A PIN domain-containing protein from Euryarchaeota poses a problem of mixed chemistry. The site is mostly helical, with aromatic and aliphatic side chains lying among lysines, an arginine and an aspartate, so a binder has to cover greasy surface while accommodating the charges beside it.

Target sequence: MIFIDASFFIAASIKKDQWHTRVLEILPEVTKQDKMTSIVVLSEAVTMVGSLAGGKMGARLYNYIIDNHEVKFVDKDLSTQAMNFFLKYDGVLSFADSVSLELMKQGKVDTIASFDSDFDKVEGIVRIH

Starting minibinder, 64 residues: YPLKNGETLRLRKIAEEDGIATLIVELTDPKGDEYVLAEAAIPADDRAAIAAFFQKEMDAVDNE

This is the structural model for those sequences.
Amino acid sequence: MIFIDASFFIAASIKKDQWHTRVLEILPEVTKQDKMTSIVVLSEAVTMVGSLAGGKMGARLYNYIIDNHEVKFVDKDLSTQAMNFFLKYDGVLSFADSVSLELMKQGKVDTIASFDSDFDKVEGIVRIH
Amino acid sequence: YPLKNGETLRLRKIAEEDGIATLIVELTDPKGDEYVLAEAAIPADDRAAIAAFFQKEMDAVDNE
């Protein structure tokens, strides 16, 4: 099981993205695994692709994510628990990143596909990039 | 595969390891800009599953 971050979805979808070639190089390793993400990651990725490439492309990414990932939704309890990571890293990791970390912890997922190097500050996880 | 709106789709194998193909569906818009719509890991010898993967994406875009 691997957690997919918004930067990965965006880079995979858009050829002009600076990380696109790198995503294609690591995609074979990612695609062999069951994939998890969050509604918060989905929101960021779909919104960004929609802004860069138009509403149709955003909607296609939405459908792809829903059909091919375990998408975790965020309730009050999860958001409250995620604040432990937010406080631990003194707000260096965003609320969205803190939710990602809490979901990884609860799911016993130790690997994240992301181009955000702030995740390298987190002990016990491996960032694929 | 040409679509009604001037977009085209292409199935591409980007890797094959241990008999598993990593495939992507690429879209080119009328301006020539390129995007990836989907990816999958499918046994390289499972031609029916590979065809179904591409057909699913073609059908999804055609029904927009």

Structures and outcomes alike are computed rather than measured, with each swap's effect inferred from a predicted interface. The starting binder, which is the first lead, lays its third strand along the site, where its V36 makes a backbone-to-backbone hydrogen bond with target S13.

The first design tries R47P in the binder's helix, where the arginine has no lasting contact with the target. It ranks about level with the start and is not kept. The proline makes no steady contact either, and although proline often disturbs helices, this position appears to tolerate it.

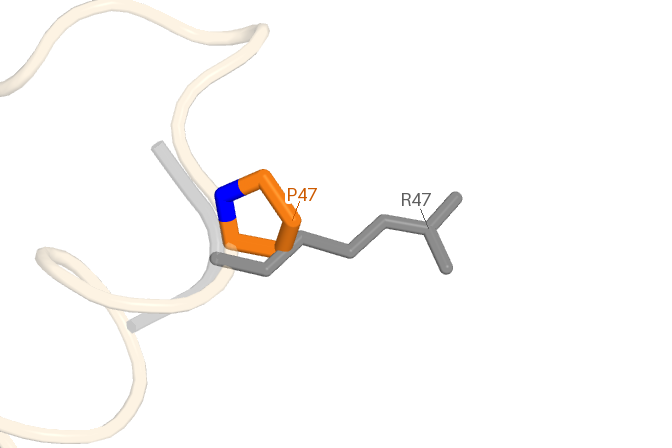
R47P, with no target residue near enough to draw; close-ups show the old side chain in gray, the new one in orange and target residues in blue. The close-ups each come from a single predicted structure, whose polar contacts are dashed; the text goes by what most predictions agree on, which may be fewer bonds.

E39R changes a third-strand glutamate that rests against target L27 and Y64 and hydrogen-bonds to that tyrosine. The calculation strongly disfavors it. The binder can no longer be placed with confidence, possibly because a long, positive side chain suits this largely nonpolar patch poorly.

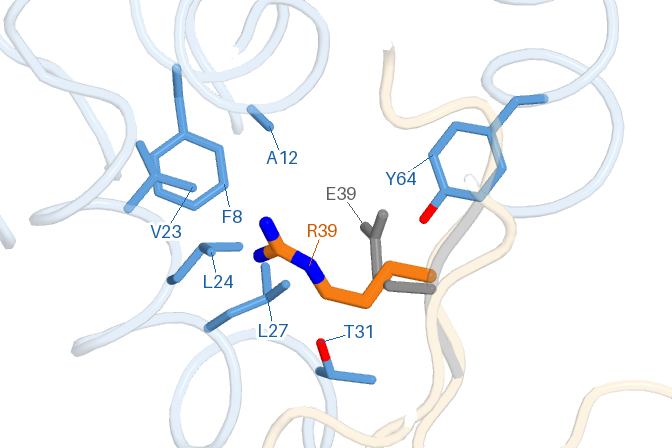
E39R laid onto the earlier design's pose, with target F8, A12, V23, L24, L27, T31 and Y64.

On the second strand, L27R replaces a binder leucine that only grazes target R60. The result is a far poorer predicted binder. No reliable docking emerges, and repulsion between the two arginines is a plausible cause.

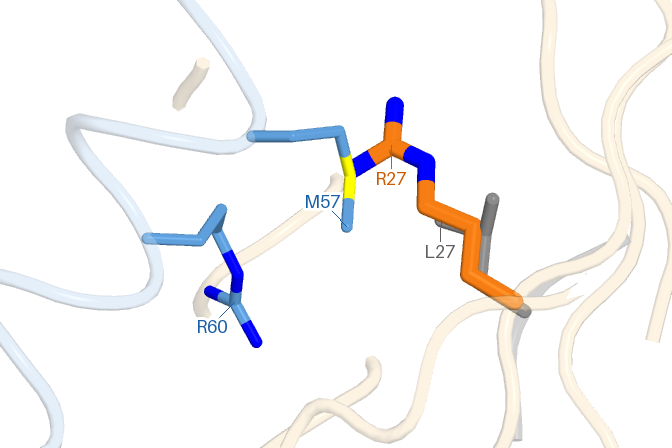
Binder L27R beside target M57 and R60.

L27I alters the same leucine at the edge of target R60. The ranking hardly moves, so the start remains the current lead. The isoleucine meets target M57 and binder E39 reaches target T31, while salt bridges to target K32 and K16 disappear. These gains and losses may cancel.

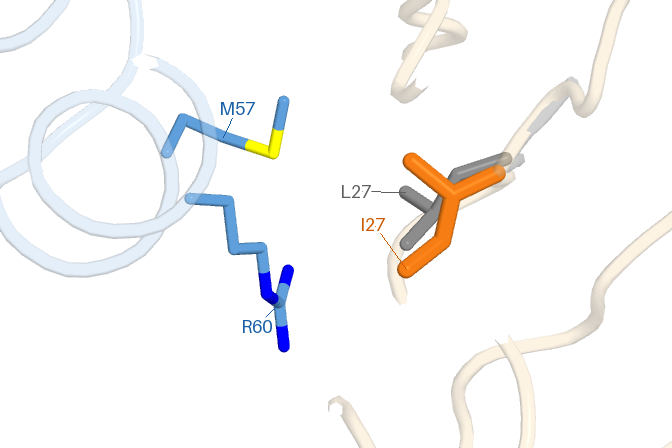
Binder L27I beside target M57 and R60.

E17Y takes the first-strand glutamate that pairs with target K32 and makes it aromatic. This design ranks worse. Its placement is uncertain, but tyrosine cannot form a salt bridge, which may explain the drop.

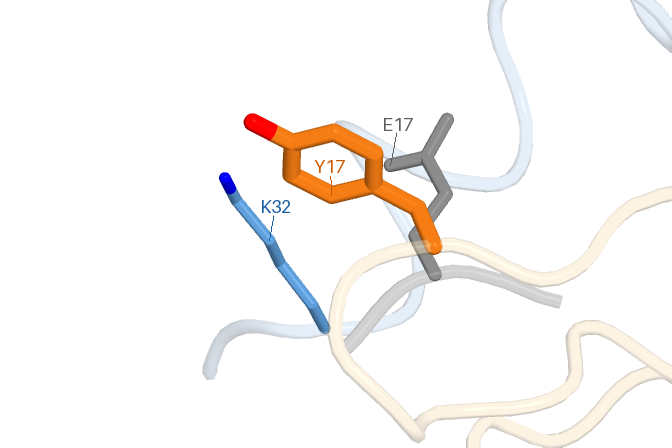
E17Y next to target K32.

The next design combines E7Y and D33E, at binder residues that form salt bridges with target R60 and K16, respectively. The pair is disfavored, and no dependable complex is predicted. Removing the charge at position 7 is the bigger chemical change, but neither swap is tested alone.

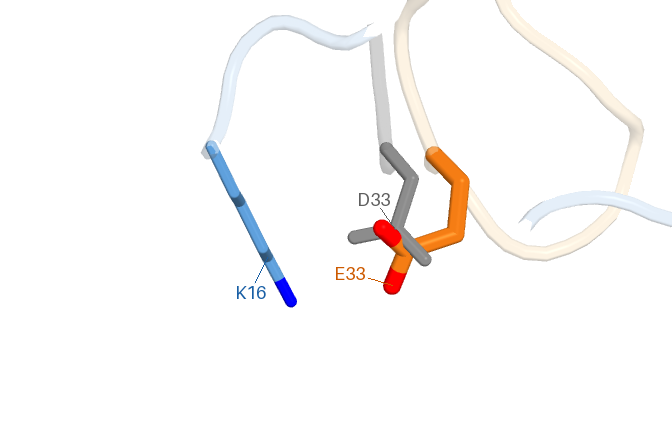
D33E next to target K16.

E64R reverses the charge of the binder's last residue, another salt-bridge partner of target R60. It gives a poorer predicted binder. With no trustworthy arrangement to inspect, the likely reading is that attraction to R60 has become repulsion.

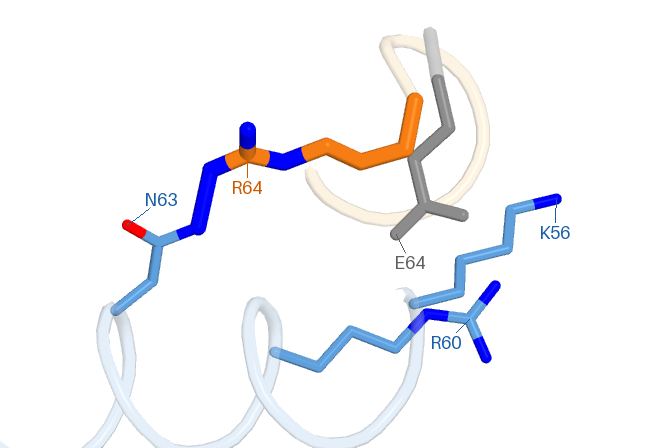
E64R with target K56, R60 and N63.

E39W returns to the glutamate lying against target L27 and Y64. The calculation strongly favors this design, and it becomes the current lead. Tryptophan keeps both contacts, adds target F9, A12 and T31, and hydrogen-bonds to Y64, including through backbone. Binder A41 also picks up target K32, while the salt bridge from binder D33 to target K16 goes. The broad indole ring probably covers nonpolar surface that glutamate leaves open. Given the arginine result, size alone seems insufficient.

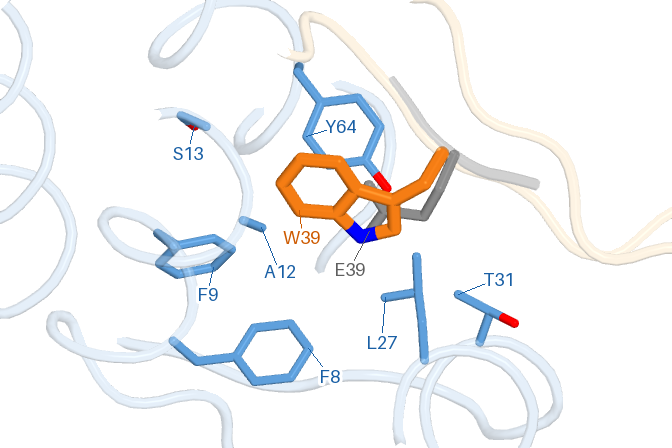
E39W among target F8, F9, A12, S13, L27, T31 and Y64.

On that background come A41G and R47D. The alanine sits against target T31 and K32, while the arginine has no steady target partner. The design ranks better, and both swaps are carried forward. G41 only brushes T31, D47 stays out of the interface, and binder W39 trades target T31 for F8. Removing a methyl group may let the indole settle differently, or the added negative charge may suit a lysine-rich site; the two effects cannot be separated.

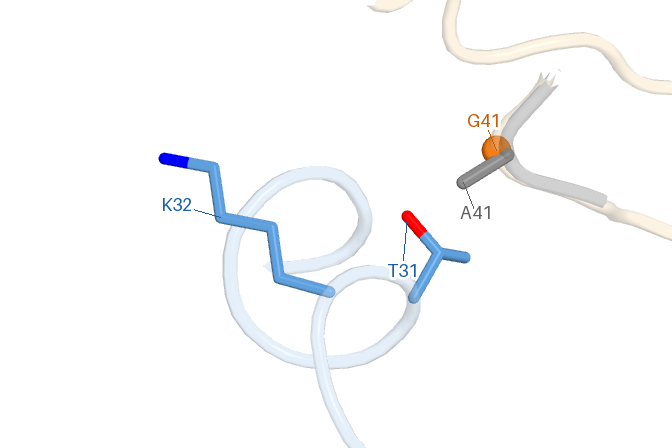
A41G with target T31 and K32.

E57I changes a glutamate in the binder's helix that makes no persistent target contact. It ranks worse than the current lead. Isoleucine finds no partner either, yet binder W39 loses target F8 and binder V61 loses target R60, suggesting an indirect shift in how the binder sits.

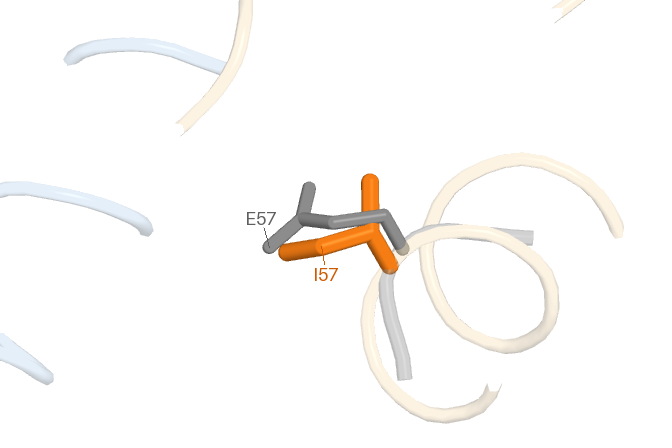
E57I, with no target residue within drawing distance.

Y1N replaces the binder's first residue, a loop tyrosine with no regular hold on the target. This is a better predicted binder and takes over as the current lead. The asparagine also stays clear of the interface, and binder I24 loses its contact with target L24. The contacts do not explain the gain.

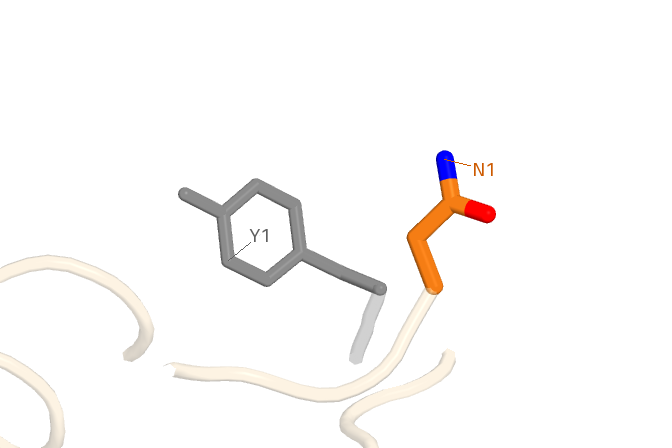
Y1N, with no target residue close enough to show.

L37F enlarges a third-strand leucine nestled against target M57 and R60. The swap is disfavored by the calculation. Phenylalanine keeps both partners, and contacts even appear elsewhere, including binder L27 with target M57. The ring may fit less comfortably than leucine, though the contacts show no clear cause.

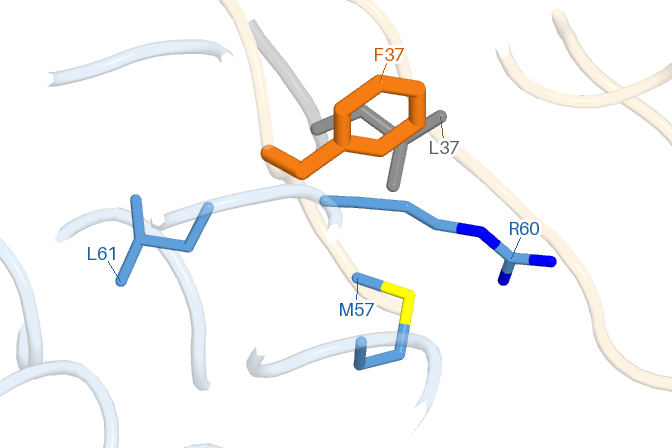
L37F with target M57, R60 and L61.

Nearby, Y35R replaces a binder tyrosine that lies across target I14, A53 and M57. The design ranks worse. Arginine holds on to A53 and M57 but not I14, and binder E26 loses its salt bridge with target K15. The flat ring probably covers this nonpolar patch better than a flexible, charged chain.

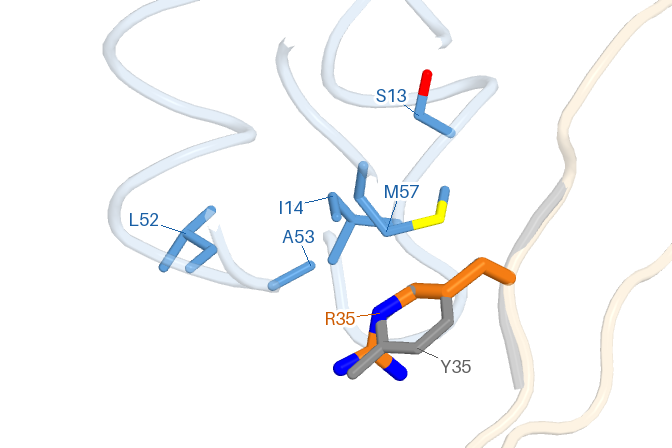
Y35R with target S13, I14, L52, A53 and M57.

A38F and A40S change the alanines flanking binder W39, the first touching target Y64 and the second just reaching target T31. Together they make a poorer predicted binder. Both positions keep their partners and binder I24 regains target L24, but the salt bridge from binder K56 to target D67 is lost. Either swap could be responsible.

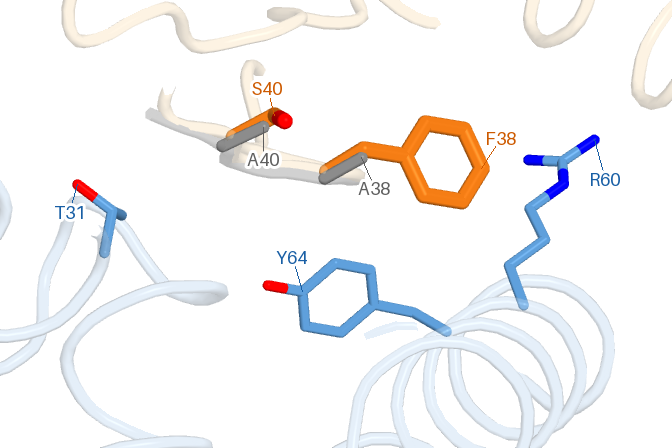
A38F and A40S with target T31, R60 and Y64.

K4H and A51S alter a loop and a helix position on the binder, neither in steady contact with the target. The calculation is essentially indifferent, and the current lead stands. The new residues also stay off the interface, which probably accounts for the tie.

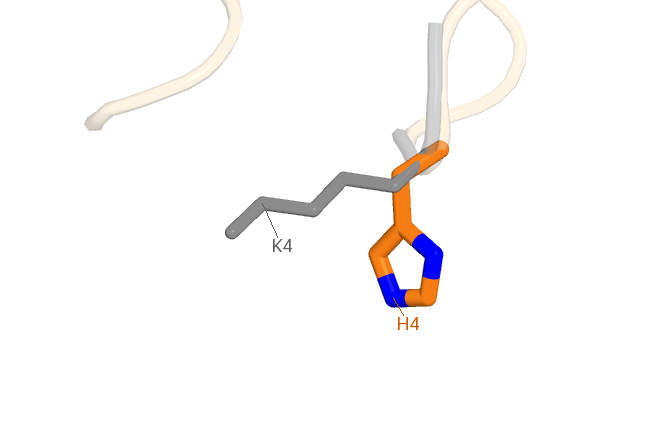
K4H, with no target residue near enough to appear.

T22R lengthens a second-strand threonine that leans on target L27 and P28. This design ranks far worse. Arginine keeps P28 and reaches target T31 with a hydrogen bond, but it leaves L27, and binder E17 and D18 both lose their salt bridges to target K32. A bulky positive group here likely upsets both the close packing and the neighboring charge pairs.

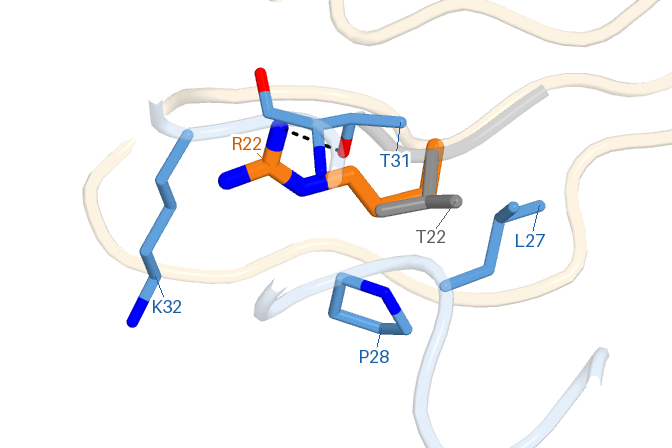
T22R with target L27, P28, T31 and K32.

A38F is now made alone, at the alanine touching target Y64. It is disfavored relative to the current lead. The ring still meets Y64 and binder E64 gains packing against target R60, but binder V61 leaves R60 and the bridge from binder K56 to target D67 breaks again. Phenylalanine is therefore costly even without A40S, perhaps because it pushes the binder's helix away from the target.

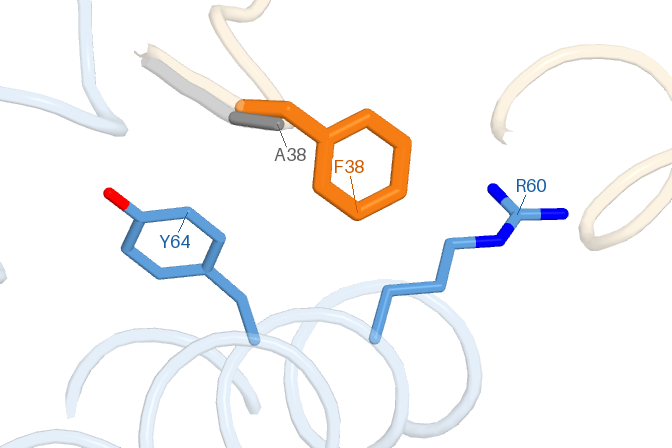
A38F with target R60 and Y64.

The best design overall carries Y1N, E39W, A41G and R47D. It is a far better predicted binder than the start, and its interface is modelled with confidence.

Final sequence: NPLKNGETLRLRKIAEEDGIATLIVELTDPKGDEYVLAWAGIPADDDAAIAAFFQKEMDAVDNE

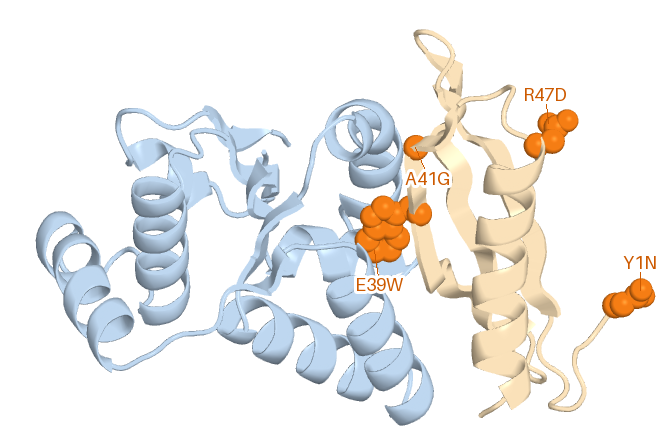
The whole final complex, with the target in pale blue, the binder in pale orange and side chains that differ from the start as orange spheres.

The predictions favor a binder whose third strand carries the interface, with V36 bonded through its backbone to target S13. The clearest preference is for a large aromatic at binder position 39, where tryptophan meets target F8, F9, A12, L27 and Y64. Along that strand, they favor tyrosine at 35 over target I14, A53 and M57, leucine at 37 against target M57 and R60, and a small residue at 38 beside target Y64. On the second strand, a compact threonine at 22 suits target L27 and P28. Binder G41 and D47 are supported only as a pair, and N1 helps for no visible reason.

Around this center, the modelled interface pairs opposite charges: binder E7 and E64 with target R60, binder E17 and D18 with target K32, binder E26 and E34 with target K15, and binder K56 with target D67. The predictions argue against arginine at binder positions 22, 27, 35, 39 and 64, against phenylalanine at 37 or 38, and against trading the glutamates at 17 and 57 for greasier side chains.